User: The target is an HTH arsR-type domain-containing protein from Micrococcales.

Target sequence: MLREAFESTRDLFVAFGDRHRQDIVLVLADGADLTVREVAERIGLSRPATSHHLRILREAGLLGERREGRRTYYHPTFGAAFDLLTGLLRAVEETQGRPE

Starting minibinder: MSKIFEFLDRMIEALEEKSKEKLKKLREEIFDEIDEVEEEIEEVEDEEEKDELELFLEDLIVTSVLPAIAIIAYIKGIGISPDEMLEHFKKNQ

Predicted structure:
């Protein structure tokens, strides 16, 4: 169980353990689907930096994308990915940093 | 490492109060600590001290995810509720 949770959520953990990527997911969770431009404006980053973060989040399964015409919109994909992330966080806390 | 437990205690308090504002502030303070530790790692010469700081940094990064998830759970109901997170942390203390 611990090993399985760690293996299946490592990419999520790496992707979500970043201030800007957390900001992006929080912005998308609180609103409508957004384009790269709209995300960049909301979090205060350049479009290239924002696009880089969005790609990482999408590859980790934390975001999905859809195209409407020439625009790409991003939306959160939270369900099972966050269940796995929560399981990993519990397992990591049980093995890290506890004082005896 | 007592700093990690202080953050976890504040996480429990914020969840008990159902306070998104306290979760946001906690997340900000954890990232402030991360910035300070990253800066310290670049200045430390002793390899053992550097290794200890890098382990602490990893713990801080893991800890930063918890308030972020709780905030999202308040917003979206993402398959884990704040009450489930609270029970999780109470069991592990």
């Amino acid at each position: 169980m611990l090993r399985e949770a760690f293996e299946s959520t490592r990419d999520l953990f790496v992707a979500f353990g970043d201030r800007h990527r957390q900001d992006i997911v929080l912005v998308l969770a609180d609103g409508a689907d957004l384009t790269v431009r709209e995300v960049a404006e909301r979090i205060g980053l350049s479009r290239p930096a924002t696009s880089h973060h969005l790609r990482i989040l999408r590859e980790a399964g934390l975001l999905g994308e859809r195209r409407e015409g020439r625009r790409t919109y991003y939306h959160p994909t939270f369900g099972a990915a966050f269940d796995l992330l929560t399981g990993l966080l519990r397992a990591v806390e049980e093995t890290q940093g506890r004082p005896e | 490492m007592s700093k990690i437990f202080e953050f976890l205690d504040r996480m429990i308090e914020a969840l008990e109060e159902k306070s998104k504002e306290k979760l946001k502030k906690l997340r900000e303070e954890i990232f402030d600590e991360i910035d300070e530790v990253e800066e310290e790692i670049e200045e430390v010469e002793d390899e053992e001290e550097k290794d200890e700081l890098e382990l602490f940094l990893e713990d801080l990064i893991v800890t930063s995810v918890l308030p972020a998830i709780a905030i999202i759970a308040y917003i979206k109901g993402i398959g884990i509720s704040p009450d489930e997170m609270l029970e999780h942390f109470k069991k592990n203390q």

All structures and binding effects here are computed, not measured.

Does predicted binding survive the binder substitutions Asp51→Glu, Val62→Ala, Val65→Ile and His88→Phe? Asp51 makes no lasting contact; Val62 touches target Phe13, Val65 Phe13 and Phe16, and His88 Arg90.

Advisor: Yes, it is predicted to improve, so all four carry forward. Ile65 additionally reaches target Phe6, Gly17, Leu84 and Leu88; Ala62 meets Leu2 and Phe6; Phe88 meets Leu89, Val92 and Glu93. Fuller hydrophobic packing probably helps, though no single substitution can be credited.

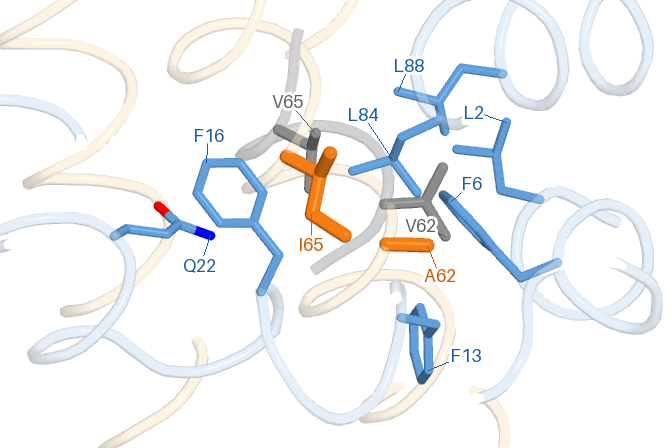
Val65→Ile and Val62→Ala near target Phe6, Phe13 and Phe16, with old side chains gray, new ones orange and target residues blue. Only one of the repeated predictions is pictured each time, with dashes for its possible hydrogen bonds; only those that persist from model to model count as bonds in the text.

User: Is the Phe31→Gln design predicted to bind worse? The ring rests against target Asp18, Arg19 and Gln22.

Advisor: Yes, it is predicted to. Glutamine touches Arg19 and hydrogen-bonds to Gln22 but loses Asp18. That bond apparently cannot replace the ring's broad surface.

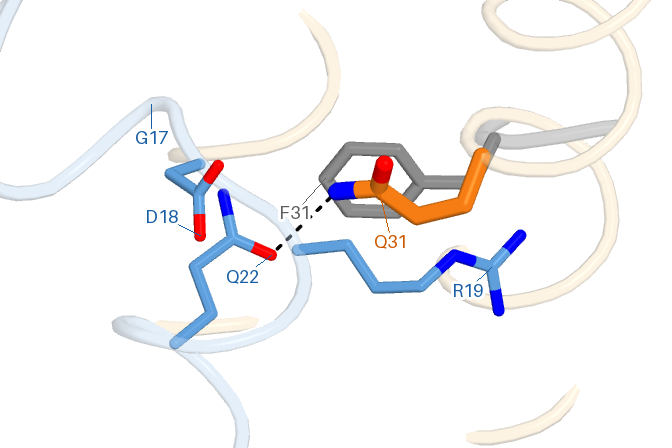
Phe31→Gln beside target Asp18, Arg19 and Gln22.

User: Would you keep or drop Lys20→Asn, Arg27→Gln and Ile75→Thr? Lys20 grazes target Asp30, and Ile75 touches Ala29 and Asp30. Arg27 hydrogen-bonds to Gln22, lies against Leu26 and salt-bridges Asp23.

Advisor: Drop them; predicted binding suffers. Gln27 retains only the hydrogen bond, Thr75 skims its partners and Asn20 loses contact. Binder Lys24 picks up target Asp23, seemingly without making up for the lost packing.

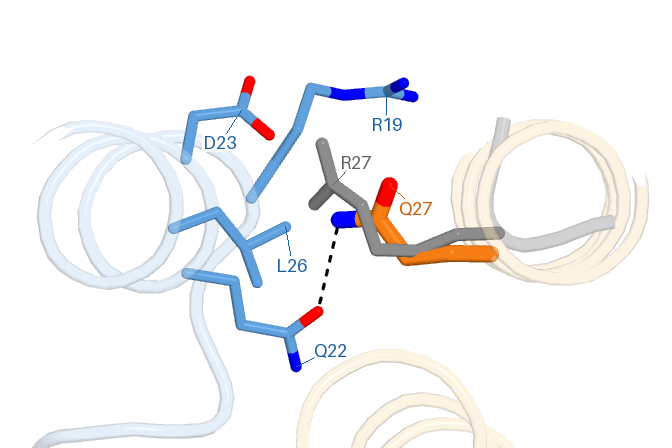
Arg27→Gln near target Gln22, Asp23 and Leu26.

User: Do Glu28→Met, Phe31→Ala, Ala68→Pro and Ile69→Ala give the target a stronger predicted partner? Glu28 brushes target Arg19, Phe31 covers Asp18, Arg19 and Gln22, Ala68 meets Phe16 and Gln22, and Ile69 touches Leu84 and Leu85.

Advisor: No, a far weaker one is predicted, with no reliable placement. Proline may disrupt the binder's third helix while the alanines remove packing surface.

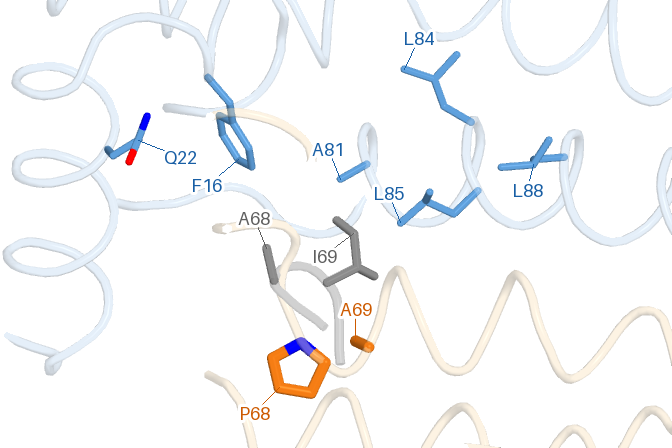
Ile69→Ala and Ala68→Pro near target Phe16, Gln22, Leu84 and Leu85.

User: Does modelled binding survive Arg27→Phe alone, replacing the partner of target Gln22, Asp23 and Leu26?

Advisor: No, predicted binding weakens sharply, and the binder's position becomes uncertain. Phenylalanine offers neither a hydrogen bond nor a positive charge, which this polar patch likely needs.

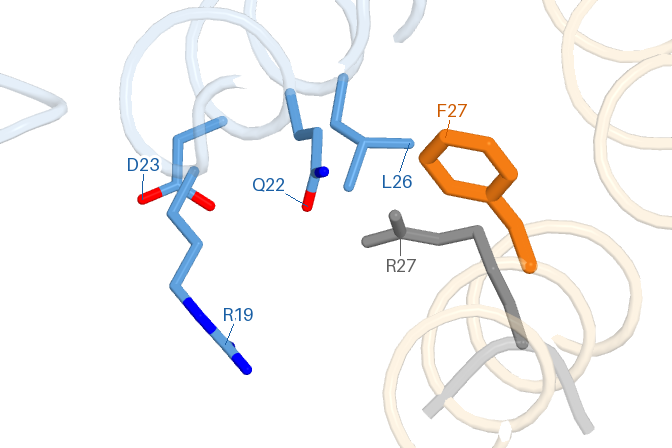
Arg27→Phe beside target Gln22, Asp23 and Leu26.

User: Is the design with Arg27→Lys, Ile65→Ala and Ile78→Gly expected to bind worse? Arg27 engages that same patch, Ile65 sits among target Phe13, Phe16, Leu88 and their neighbours, and Ile78 touches Phe78.

Advisor: Yes, far worse in the prediction. Lysine keeps the salt bridge and packing but loses the Gln22 hydrogen bond. Ala65 reaches only target Phe16, and Gly78 grazes Phe82. Underfilling the hydrophobic patch plausibly contributes.

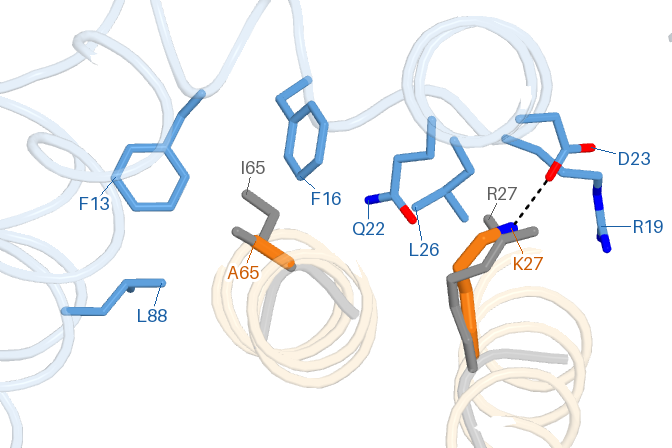
Arg27→Lys and Ile65→Ala near target Phe13, Phe16, Gln22 and Asp23.

User: Would you keep Phe31→Tyr, adding a hydroxyl to the ring against target Asp18, Arg19 and Gln22?

Advisor: Drop it; modelled binding suffers. Tyrosine hydrogen-bonds to Gln22 and the Arg19 backbone yet, like glutamine, loses Asp18. The unmodified ring's fit seems to matter more than added polar bonds.

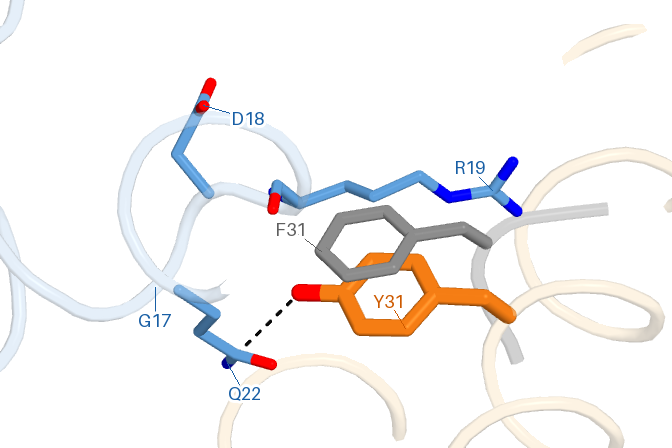
Phe31→Tyr beside target Asp18, Arg19 and Gln22.

User: Is Met11→Leu expected to make a stronger partner than the best design so far? Met11 has no consistent contact with the target.

Advisor: Yes, a stronger one is predicted, and it carries forward. Leucine stays off the target too, but binder Phe5 now meets target Pro99, and binder Phe89 meets target Leu89. The effect may be indirect, through the binder's own packing.

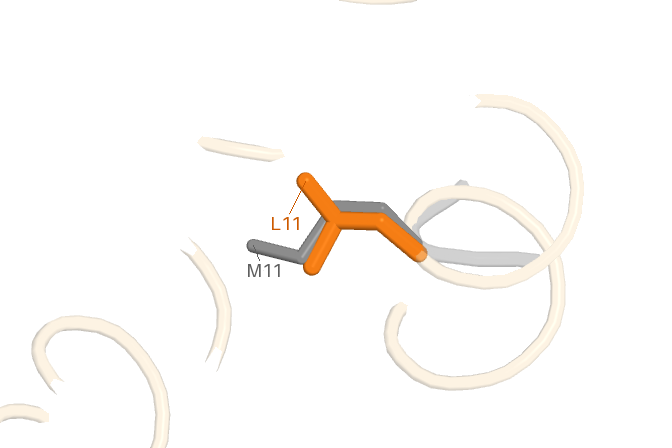
Met11→Leu, with no target residue close enough to draw.

User: Does computed binding survive Ala73→Phe? The alanine has no lasting target contact.

Advisor: No, it is predicted to weaken. The ring finds no partner, while binder Leu66, Ala68 and Phe89 lose target Leu88, Gln22 and Leu89, respectively. In this setting, the bulk may disturb nearby packing.

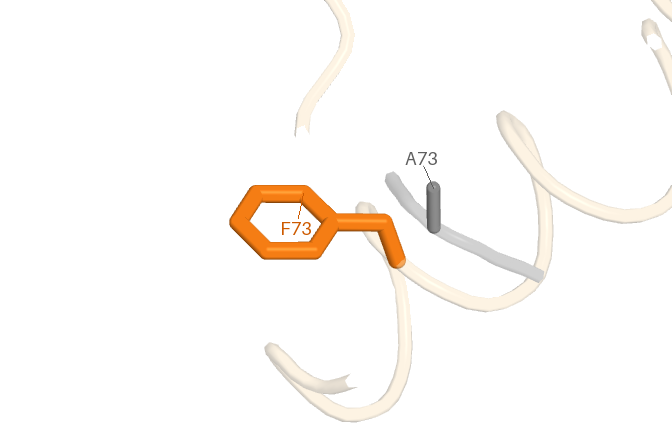
Ala73→Phe, with no target residue within drawing range.

User: Is the design with Ala68→His, Ile71→Arg, Lys76→Arg and Ile78→Thr predicted to bind worse? Ala68 touches target Phe16 and Gln22, Ile71 Leu26, Lys76 Ala29 and Phe78, and Ile78 also Phe78.

Advisor: Yes, far worse by prediction, with no dependable arrangement of the pair. Histidine may crowd the space alanine fits, and arginine may suit target Leu26 poorly, but these effects cannot be separated.

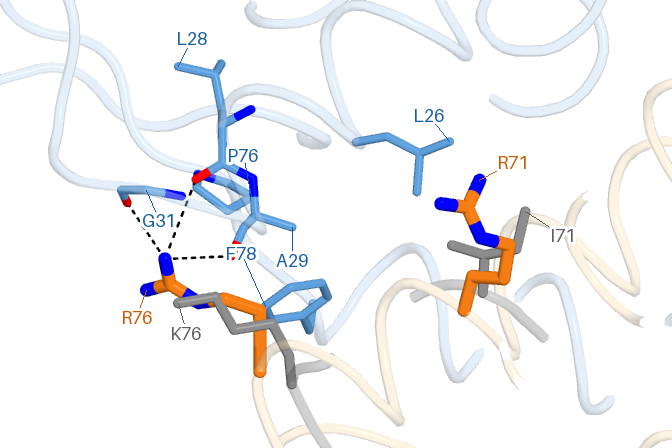
Lys76→Arg and Ile71→Arg near target Leu26, Ala29 and Phe78.

User: Would you keep Glu58→Leu, Ile80→Gly and Glu84→Met? Glu58 touches target Arg3; the others make no regular contact.

Advisor: Keep them; predicted binding improves. The binder shifts, with Leu58 against target Phe13 and Met84 against Phe82, Leu85, Thr86 and Leu89; Gly80 stays clear. Exchanging charges for nonpolar side chains probably suits these largely hydrophobic surfaces.

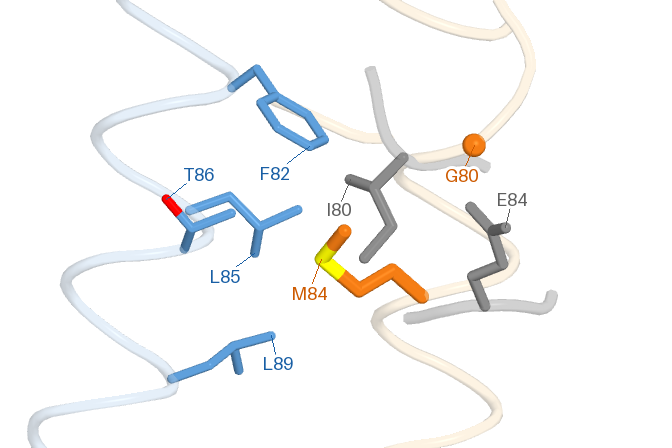
Glu84→Met and Ile80→Gly near target Phe82, Leu85, Thr86 and Leu89.

User: Does Asp35→Ser make a stronger predicted partner? Asp35 forms a salt bridge with target Arg19.

Advisor: No, about an equivalent one is predicted, so aspartate stays. Serine loses the contact, suggesting that this bridge contributes little, perhaps because water competes for the charges.

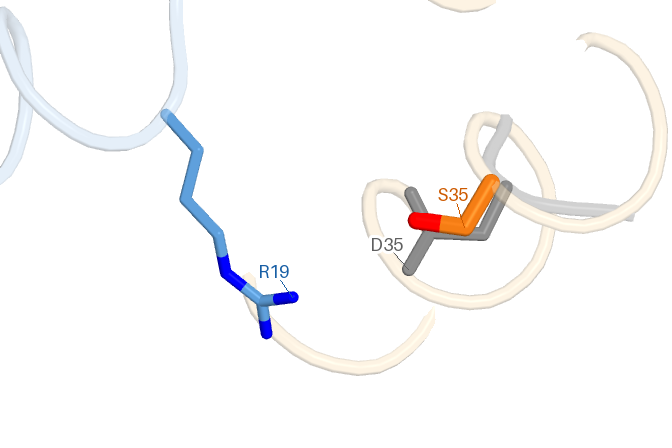
Asp35→Ser beside target Arg19.

User: Does predicted binding survive Ile65→Arg, Ile78→Val and Ser81→Met? Ile65 touches target Phe13, Phe16, Gly17, Leu84 and Leu88, Ile78 meets Phe78, and Ser81 skims Phe82 and Leu85.

Advisor: No, modelled binding weakens. Arg65 hydrogen-bonds to the target's Phe13 backbone but loses both leucines, and binder residues 58, 61 and 62 leave Phe13. Val78 loses contact, while Met81 meets target Phe82, Leu85 and Thr86. A charge in the hydrophobic patch is a likely cost.

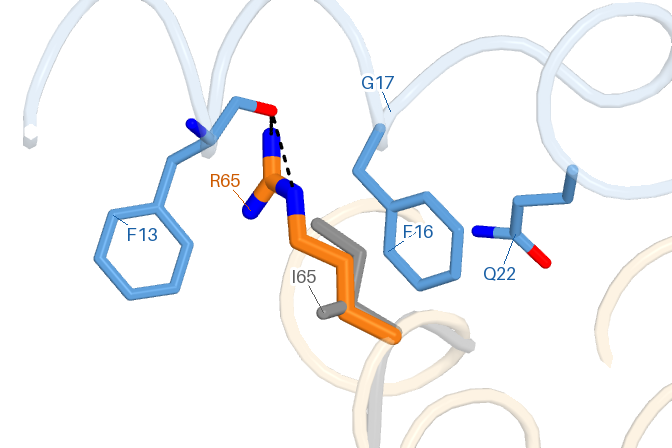
Ile65→Arg near target Phe13 and Phe16, with the old binder overlaid on the new pose.

User: Is the design combining Ala73→Phe, Ile78→Asp and Gly79→Thr expected to bind worse? Of these, only Ile78 contacts the target, at Phe78.

Advisor: No, better binding is predicted, and all three carry forward. Phe73 now reaches target Ala81 and Phe82, while Asp78 and Thr79 stay off the target. Binder Ile69 gains target Leu84, and Ile72 gains Phe16, though Lys76 loses Ala29. Since Phe73 alone fared worse earlier, its value probably depends on the accompanying substitutions or the shifted pose.

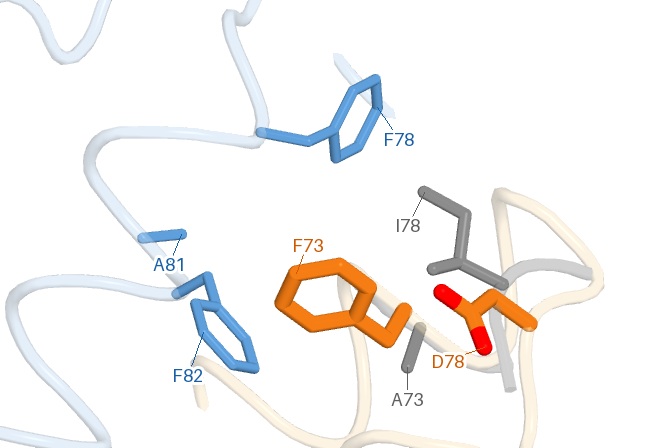
Ala73→Phe and Ile78→Asp near target Phe78, Ala81 and Phe82.

User: Would you keep Leu8→Tyr, Met85→Gln and Asn92→Glu? Leu8 is off the interface, Met85 touches target Leu85, and Asn92 touches Arg98.

Advisor: Drop them; predicted binding suffers. The binder moves and Tyr8 reaches target Gly97 and Pro99, but Gln85 and Glu92 lose contact. Binder Ile65 and Ile69 also leave target Leu84, so looser central packing may outweigh the gains elsewhere.

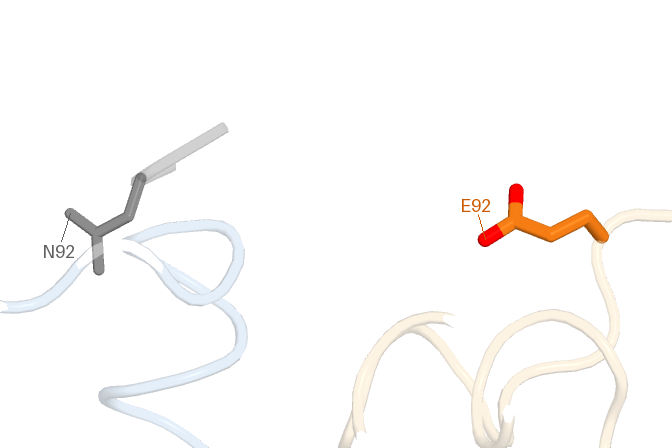
Asn92→Glu, with the old binder overlaid on the new pose and no target residue near enough to draw.

User: Are Phe31→Met, Ser64→Asn and Asn92→Phe expected to make a stronger partner? Phe31 covers target Asp18, Arg19 and Gln22, Ser64 hydrogen-bonds to Gln22, and Asn92 meets Arg98.

Advisor: No, a far weaker one is predicted. Met31 holds only target Arg19, Asn64 keeps the hydrogen bond, and Phe92 moves to Pro99. Losing the ring at 31 and enlarging residue 64 could both hurt.

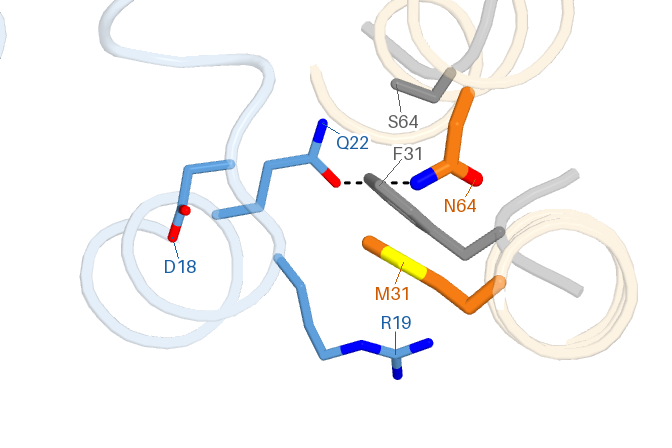
Phe31→Met and Ser64→Asn near target Asp18, Arg19 and Gln22.

User: Does modelled binding survive Ser64→Glu alone, replacing that hydrogen-bond partner of target Gln22?

Advisor: No, predicted binding falls steeply. The bond persists, but binder Phe31 loses target Asp18, and Ile72 loses Val25. As with asparagine, bonding seems insufficient; the site probably needs a small side chain.

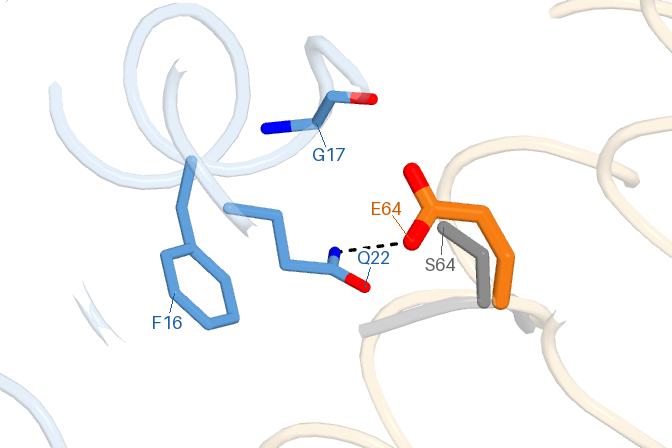
Ser64→Glu near target Phe16, Gly17 and Gln22.

User: Which design is best overall?

Advisor: The one completed by Ala73→Phe, Ile78→Asp and Gly79→Thr. It is predicted to bind far better than the start, with a confidently modelled interface.

Final sequence: MSKIFEFLDRLIEALEEKSKEKLKKLREEIFDEIDEVEEEIEEVEDEEEKEELELFLLDLIATSILPAIAIIFYIKGDTGSPDMMLEFFKKNQ

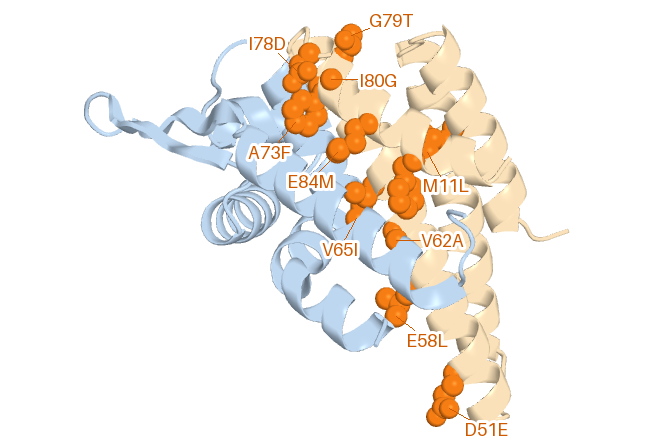
The final complex, with the target pale blue, the binder pale orange and side chains differing from the start as orange spheres.

User: What does this target want from a binder?

Advisor: The predictions favor broad hydrophobic packing beside a closely fitted polar patch. On the binder's third helix, Leu58, Ile61, Ile65, Ile69 and Ile72 cover target Phe13, Phe16, Leu26 and Leu84, with small Ala68 among them. Phe73, Met84, Met85 and Phe88 extend that cover along the target helix from Ala81 to Glu93, though their individual contributions are unresolved.

Around target Gln22, the predictions favor arginine at binder position 27, which also pairs with target Asp23, phenylalanine at 31 and small serine at 64. The salt bridge from binder Asp35 appears dispensable.

They disfavor replacing Arg27 or Phe31, enlarging Ser64 and, from combined substitutions only, shrinking or charging Ile65 or putting proline or bulk at 68. An extra hydrogen bond is not expected to repay lost packing.